The starting design is an antibody Fv set against a DUF1161 domain-containing protein from Pseudomonas. The structures and binding effects described here are inferred by computation, not observed.

Target: MIVAGNALAAPKACEDLKAEIEAKIQAQGVTSYTLEIISAEEAKSQDPAMIVGSCNFGRMKIIYQKNDR

Starting design: VH: EVQLVESGGGLVQPGGSLRLSCAASGFILVLYPMHWVRQAPGKGLEWVASILPFGDEISYADSVKGRFTISADTSKNTAYLQMNSLRAEDTAVYYCARGTPYDVDGPTSQTIYYWGQGTLVTVSS VL: DIQMTQSPSSLSASVGDRVTITCRASQSISNYLAWYQQKPGKAPKLLIYSASSLWSGVPSRFSGSRSGTDFTLTISSLQPEDFATYYCQQALETPVTFGQGTKVEIK

Predicted starting complex, target first:
């Protein structure tokens, strides 16, 4: 196997930022939402107003969506 | 559908006080830099104050330091500008503004992506 | 503090003209430069961020460029809805500073 590990996993800084953002969302009393780390390329098809964070030197974005089930 | 709606403007005498409100909808306000920018009649844009995401840092223009206070109420999703000791030169339309998302890797840009429609403050005898 | 010197303060142009507006920063700001359009009685709106990146929904006739501390907004073919006042803004640091504005008028 040339590369055995998952070198494409979200950087730790992205996961840390996501956790911090999630704590703030929960403090607002919002309980039904999604919060995802996606590539900057994937974010181009998303509403830019829903980007709540940037990490991995701009290569990753954190996207928020309020769910209404 | 980001919306920023300013309120609280009006006519006030010099030395008076006003509190401006900026009600945010379509986003969670505390996650973004929020700014107040003013524009005197027939003049250009002048930055007034900023509050960074998570309330970490607040900054003011020299012309308003000690007189104005920016704040946010997370439970109401609203930013405020408390204006004390008002002067005639504070007469302006005051815009509430949302900046760029937090960037963990470097300085967060001060670019303003979304503007409210403004509220007029007139300081006159 | 970073000073932004914008020129010209006004210009007259006809529909279809190529329009160029410049800003100079008093020190290096890298690509931390934004351009805004403002029509009378309205809030400003973002056109260009990061010196040359076009904001969502902005027509492609708008472009931005950088050479050192000199920045340029170009409208390749002026349209009737482009008659407005334009501002540059350094976006590197607080105090946030704007150019004094350029009013684009009908010739």
């Amino acid at each position: 196997m040339i590369v055995a590990g998952n070198a494409l996993a979200a950087p730790k800084a992205c996961e840390d930022l996501k956790a911090e953002i999630e704590a703030k969302i929960q403090a607002q009393g919002v309980t039904s939402y999604t919060l995802e780390i996606i590539s900057a390329e994937e974010a181009k098809s998303q509403d830019p107003a829903m980007i709540v964070g940037s990490c991995n030197f701009g290569r990753m974005k954190i996207i928020y969506q309020k769910n209404d089930r | 559908e980001v919306q920023l709606v300013e309120s609280g403007g009006g006519l006030v005498q010099p030395g008076g006080s006003l509190r401006l409100s900026c009600a945010a909808s379509g986003f969670i306000l505390v996650l973004y830099p929020m700014h107040w920018v003013r524009q005197a009649p027939g003049k250009g844009l002048e930055w007034v104050a900023s509050i960074l995401p998570f309330g970490d840092e607040i900054s003011y223009a020299d012309s308003v330091k000690g007189r104005f206070t920016i704040s946010a109420d997370t439970s109401k999703n609203t930013a405020y500008l408390q204006m004390n000791s008002l002067r005639a030169e504070d007469t302006a339309v005051y815009y509430c503004a949302r900046g760029t998302p937090y960037d963990v890797d470097g300085p967060t840009s001060q670019t303003i992506y979304y503007w409210g429609q403004g509220t007029l403050v007139t300081v006159s005898s | 503090d970073i000073q932004m010197t914008q020129s010209p303060s006004s210009l007259s142009a006809s529909v279809g003209d190529r329009v160029t507006i410049t800003c100079r920063a008093s020190q290096s700001i890298s690509n931390y430069l934004a351009w805004y359009q403002q029509k009378p009685g309205k809030a400003p709106k973002l056109l260009i961020y990061s010196a040359s990146s076009l904001w969502s929904g902005v027509p492609s006739r708008f472009s931005g460029s950088r050479s050192g501390t000199d920045f340029t907004l170009t409208i390749s073919s002026l349209q009737p809805e482009d008659f407005a006042t334009y501002y540059c803004q350094q976006a590197l640091e607080t105090p946030v500073t704007f150019g004094q504005g350029t009013k684009v008028e009908i010739k």

Numbering is sequential along each chain. The heavy chain makes nearly all the contacts. Its CDR-H1 and CDR-H2 lie against a target helix bearing Glu20, Ile21, Lys24 and Ile25, while CDR-H3 follows a target strand, pairs backbones at Ser54 and reaches the loop at Asn56 and Phe57. Light-chain Trp55 rests on target Pro48.

## Heavy-chain G55R

G55R is predicted to boost binding. Gly55 in CDR-H2 has no stable contact, whereas arginine forms a salt bridge with target Glu20, the likely source of the gain. Heavy-chain Val30 and Phe54 also pick up packing on that helix, although several contacts with target Ala49 are lost. This variant becomes the running best.

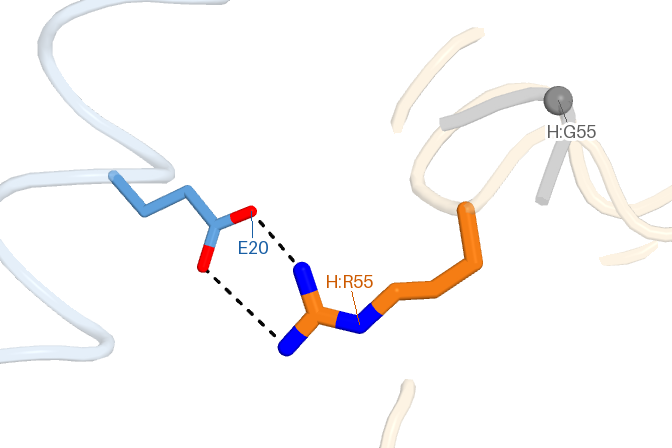
Heavy-chain G55R beside target Glu20, with the old residue gray, the new one orange and the target blue. Each close-up shows one of several predicted models, with close polar atoms joined by dashes; the text goes by what most predictions agree on, which may be fewer bonds.

## Heavy-chain L31F

L31F ranks far lower. In CDR-H1, phenylalanine keeps leucine's contacts with target Ile21, Lys24 and Val52 and adds Ile25, which heavy-chain Ile28 loses. The ring may crowd its neighbor, but the contacts alone do not explain so large a drop.

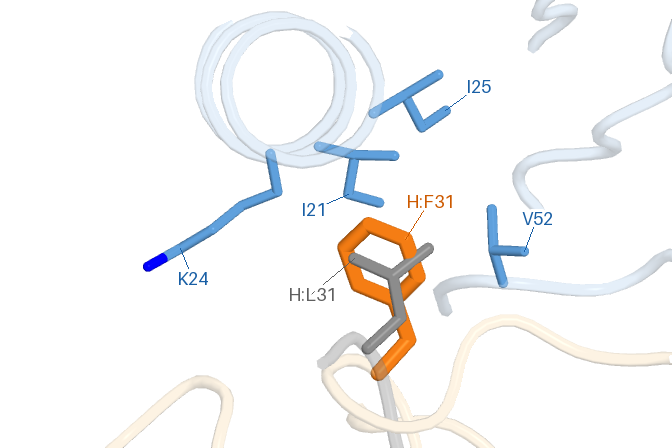
Heavy-chain L31F with target Ile21, Lys24, Ile25 and Val52.

## Heavy-chain V30F

The predicted effect of V30F is negative. Either side chain at this CDR-H1 position packs on target Lys24, so the ring finds no new partner. Heavy-chain Leu31 meanwhile loses Lys24, suggesting that the bulk interferes with existing packing.

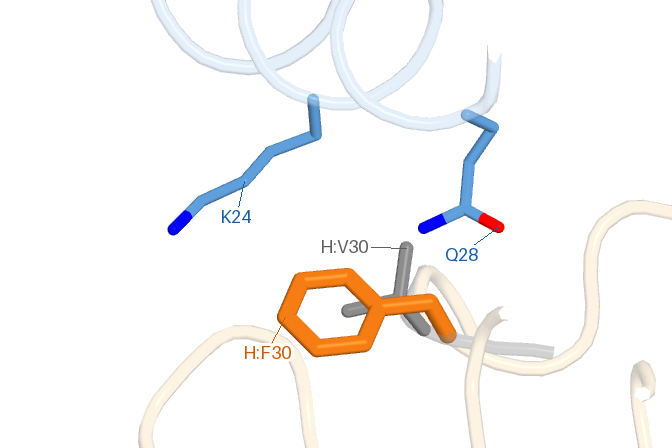
Heavy-chain V30F with target Lys24 and Gln28.

## Heavy-chain Y114D

Y114D is expected to reduce affinity. Tyr114, at the end of CDR-H3, only grazes target Pro48 and Ala49 in the running best. The short, charged aspartate holds neither, and heavy-chain Pro101 loses its packing on target Gly53.

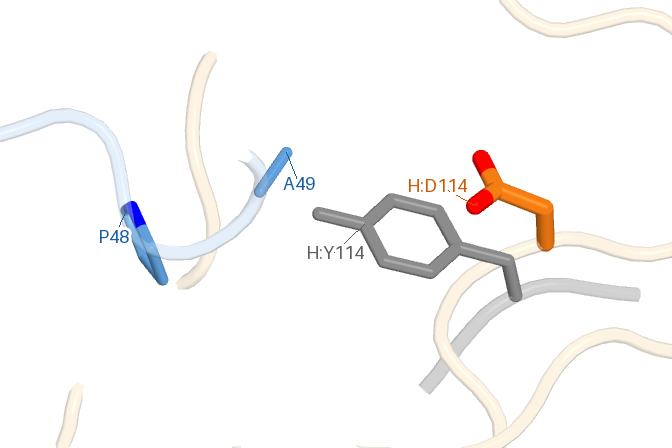
Heavy-chain Y114D near target Pro48 and Ala49.

## Heavy-chain Y114A

Y114A also ranks lower. Alanine gives up the same light touch on target Pro48 and Ala49 without introducing a charge, which points to loss of the tyrosine as the shared problem.

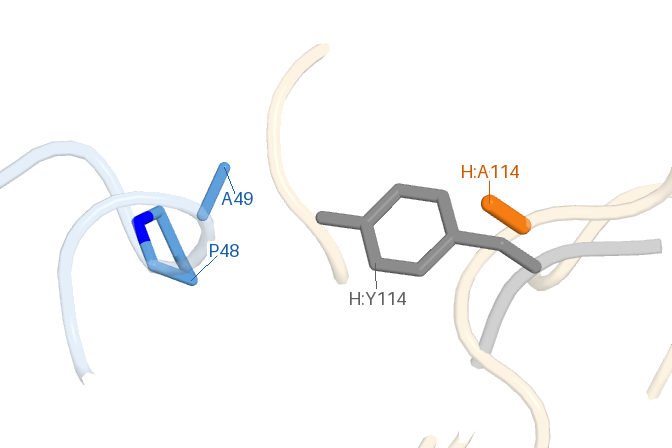
Heavy-chain Y114A near target Pro48 and Ala49.

## Heavy-chain F54T

With F54T, the Fv is predicted to bind worse. Phe54 in CDR-H2 spreads across target Leu17, Glu20, Ile21 and Lys24, while threonine just brushes Lys24. A small polar side chain probably leaves too much of this helix face uncovered.

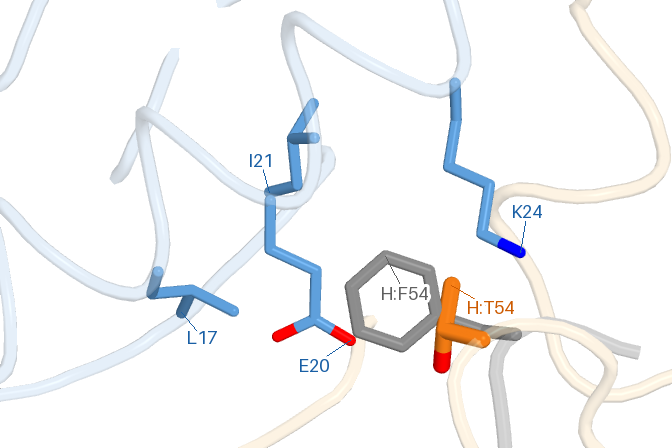
Heavy-chain F54T with target Leu17, Glu20, Ile21 and Lys24.

## Heavy-chain Y114I

Y114I is predicted to diminish binding. Isoleucine is sizable and hydrophobic, yet it too makes no lasting contact where tyrosine skims target Pro48 and Ala49. Tyrosine's reach, or its support of the CDR-H3 base, may matter more than its faint contacts imply.

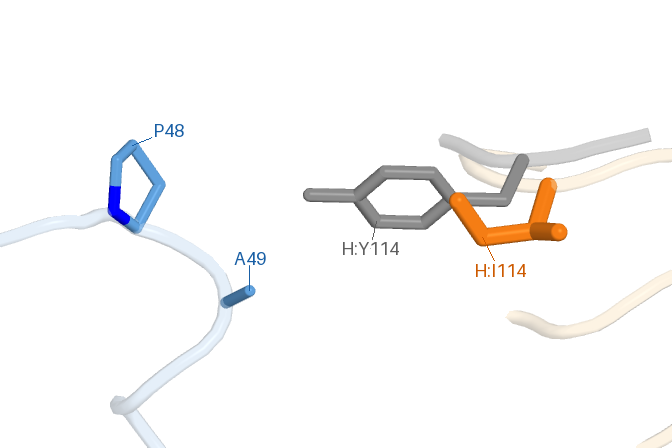
Heavy-chain Y114I near target Pro48 and Ala49.

## Heavy-chain I28L

I28L ranks higher. In CDR-H1, leucine retains isoleucine's packing on target Ile25, Gln28 and Tyr64 and extends it to target Val30. Heavy-chain Val30 also gains target Gln28. Leucine branches farther from the backbone, which plausibly fits this largely hydrophobic patch better. The mutation joins G55R in the running best.

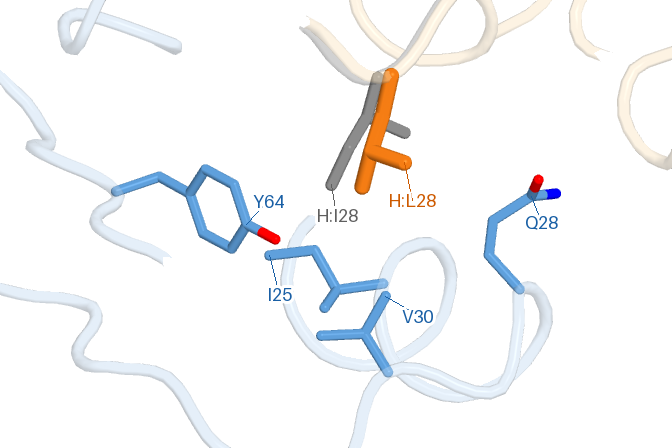
Heavy-chain I28L with target Ile25, Gln28, Val30 and Tyr64.

## Heavy-chain D105I

The predicted effect of D105I is strongly negative. Asp105 in CDR-H3 packs along target Cys55 to Phe57 and hydrogen-bonds to the backbone of Asn56 and Phe57. Isoleucine still touches those two and adds target Pro11 and Ala13, but its side chain cannot hydrogen-bond. The extra packing appears a poor exchange for a polar anchor.

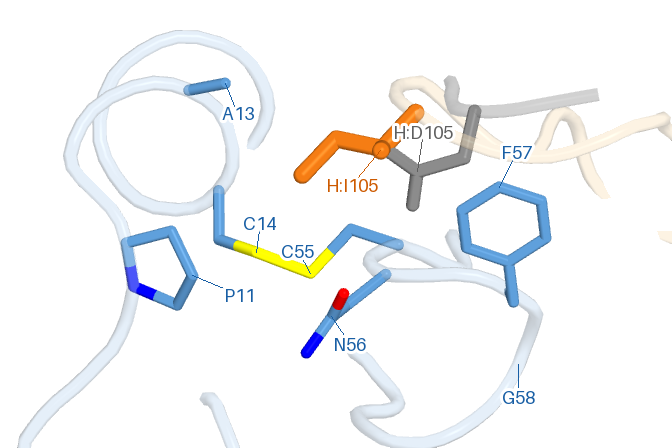
Heavy-chain D105I with target Pro11, Ala13 and the Cys55 to Gly58 segment.

## Heavy-chain D103F

D103F is predicted to bind far worse. Aspartate and phenylalanine both pack on target Ser54, so the contacts leave the drop unexplained. Aspartate might help shape CDR-H3 or complement nearby target Lys61.

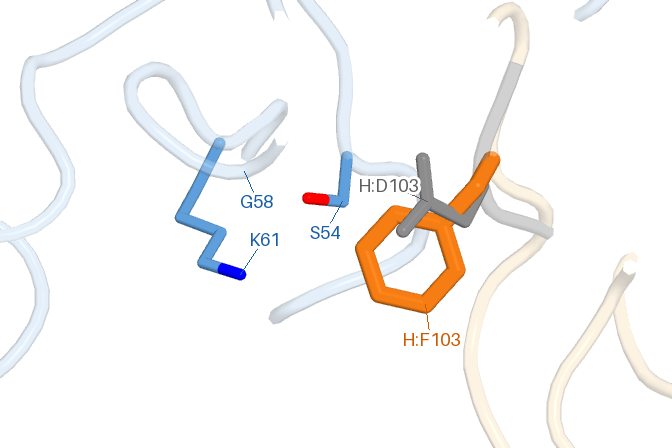
Heavy-chain D103F with target Ser54, Gly58 and Lys61.

## Heavy-chain Y32L

Y32L is expected to enhance affinity. Tyr32 in CDR-H1 hydrogen-bonds to the backbone of target Ala49 and Ile51 and packs on Val52, whereas leucine only skims Ile51 and Val52. Around it, heavy-chain Arg98 regains a hydrogen bond to the Ala49 backbone, and heavy-chain Leu31 trades target Lys24 for Ile25, though heavy-chain Phe54 loses Ile21. The benefit may come from letting neighbors settle differently. The running best now carries I28L/Y32L/G55R.

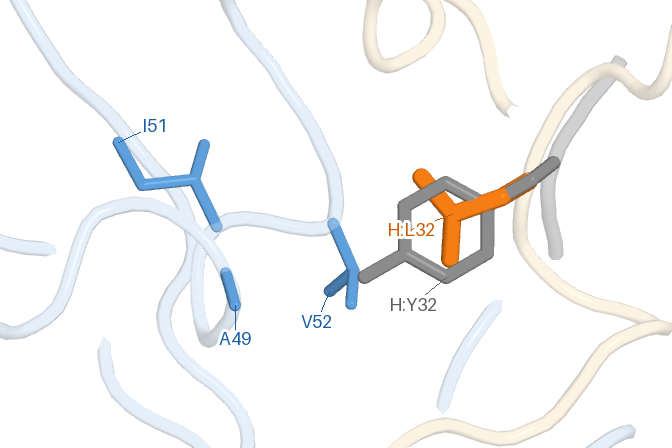
Heavy-chain Y32L with target Ala49, Ile51 and Val52.

## Heavy-chain Y113Q

Y113Q ranks about level with the running best. Neither tyrosine nor glutamine engages the target from this CDR-H3 position, consistent with a side chain outside the interface. The tyrosine stays.

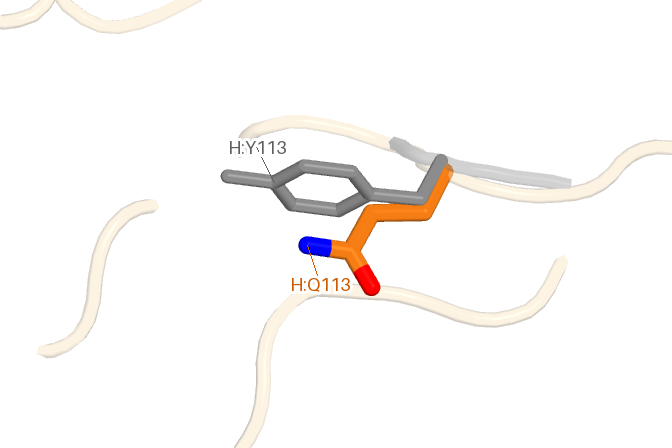
Heavy-chain Y113Q, with no target residue close enough to draw.

## Heavy-chain F54L

F54L leaves predicted binding essentially unchanged, and is not carried forward. Leucine keeps phenylalanine's packing on target Glu20 and Lys24 and exchanges Leu17 for Ile21. Taken with the threonine result, this suggests the position needs hydrophobic bulk but not necessarily a ring.

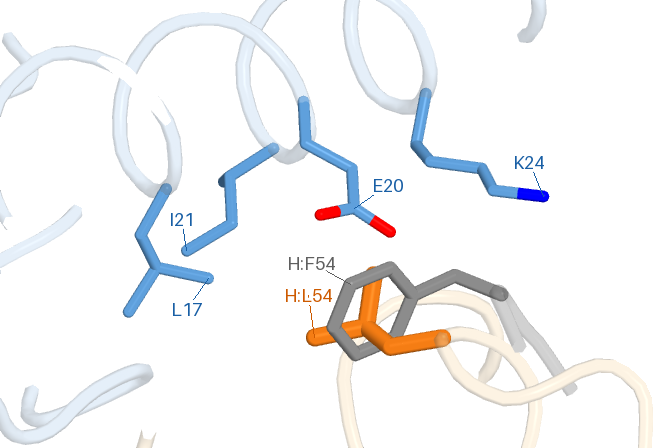
Heavy-chain F54L with target Leu17, Glu20, Ile21 and Lys24.

## Heavy-chain L28V

L28V is predicted to diminish binding. Leu28 at this stage packs on target Ile25, Val30 and Tyr64, and valine retains only Tyr64. It seems too short to span the patch.

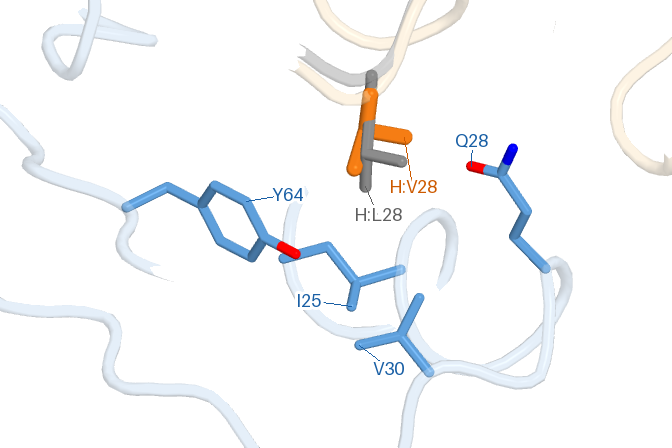
Heavy-chain L28V with target Ile25, Gln28, Val30 and Tyr64.

## Heavy-chain L28G

L28G ranks far lower. Glycine forfeits all of leucine's packing on target Ile25, Val30 and Tyr64, and heavy-chain Tyr114 loses a hydrogen bond to the target Ala49 backbone. Heavy-chain Leu31 picks up Tyr64, apparently without making up the loss. The series suggests that both size and shape count here.

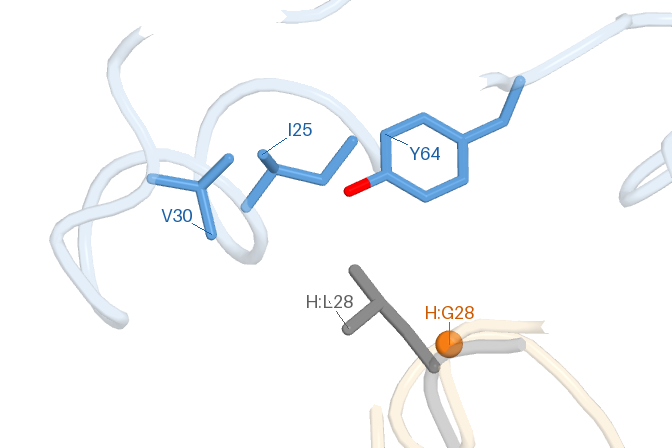
Heavy-chain L28G with target Ile25, Val30 and Tyr64.

## Heavy-chain Y102F

The predicted effect of Y102F is roughly neutral. Like tyrosine, phenylalanine packs on target Leu17 and preserves the CDR-H3 backbone hydrogen bond with target Ser54, so the hydroxyl looks dispensable. The running best keeps Tyr102.

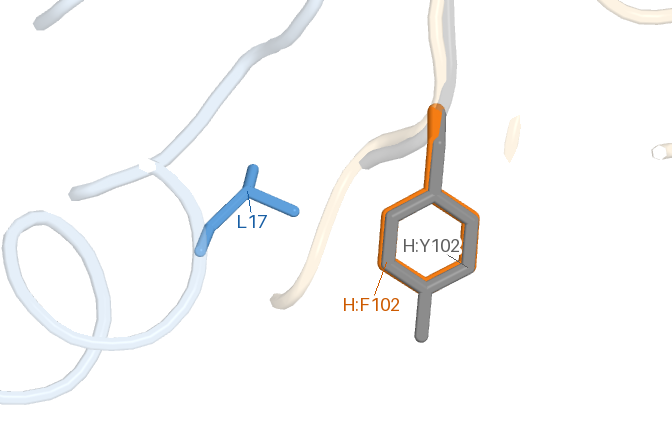
Heavy-chain Y102F with target Leu17.

## What the target wants

The overall best carries heavy-chain I28L/Y32L/G55R. It ranks far higher than the start, and its interface is predicted with confidence.

Final design: VH: EVQLVESGGGLVQPGGSLRLSCAASGFLLVLLPMHWVRQAPGKGLEWVASILPFRDEISYADSVKGRFTISADTSKNTAYLQMNSLRAEDTAVYYCARGTPYDVDGPTSQTIYYWGQGTLVTVSS VL: DIQMTQSPSSLSASVGDRVTITCRASQSISNYLAWYQQKPGKAPKLLIYSASSLWSGVPSRFSGSRSGTDFTLTISSLQPEDFATYYCQQALETPVTFGQGTKVEIK

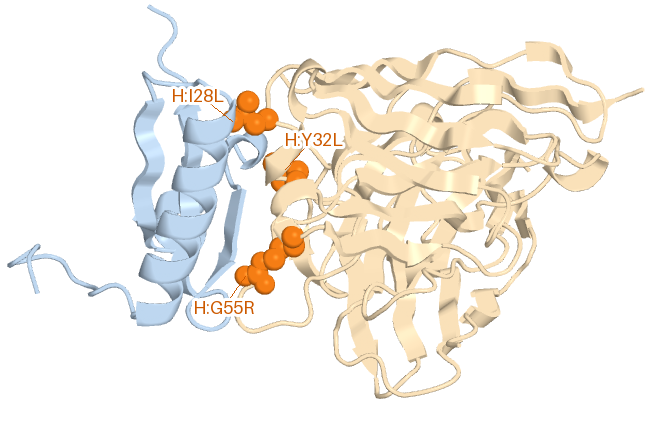
The final complex, with the target pale blue, the Fv pale orange and the mutated side chains as orange spheres.

Along the target helix, the predictions favor well-fitted hydrophobic side chains with a complementary charge beside them. That means heavy-chain Leu28 on target Ile25, Val30 and Tyr64, and heavy-chain Leu31 on target Ile21, Ile25 and Val52. Heavy-chain position 54 takes phenylalanine or leucine, with Arg55 next to it pairing with target Glu20.

Along the target strand and loop, the modelled interface relies on backbone recognition. Heavy-chain Tyr102 and Val104 pair with target Ser54, and heavy-chain Asp105 binds the backbone of target Asn56 and Phe57. Near target Ala49, the predictions prefer tyrosine at heavy-chain 114 but leucine at 32, a combination in which heavy-chain Arg98 and Tyr114 both hydrogen-bond to the Ala49 backbone.

On the heavy chain, they disfavor phenylalanine at 30 or 31, small side chains at 28 or 54, and the hydrophobic replacements tried for Asp103 and Asp105. Glutamine at 113 and phenylalanine at 102 appear to be tolerated.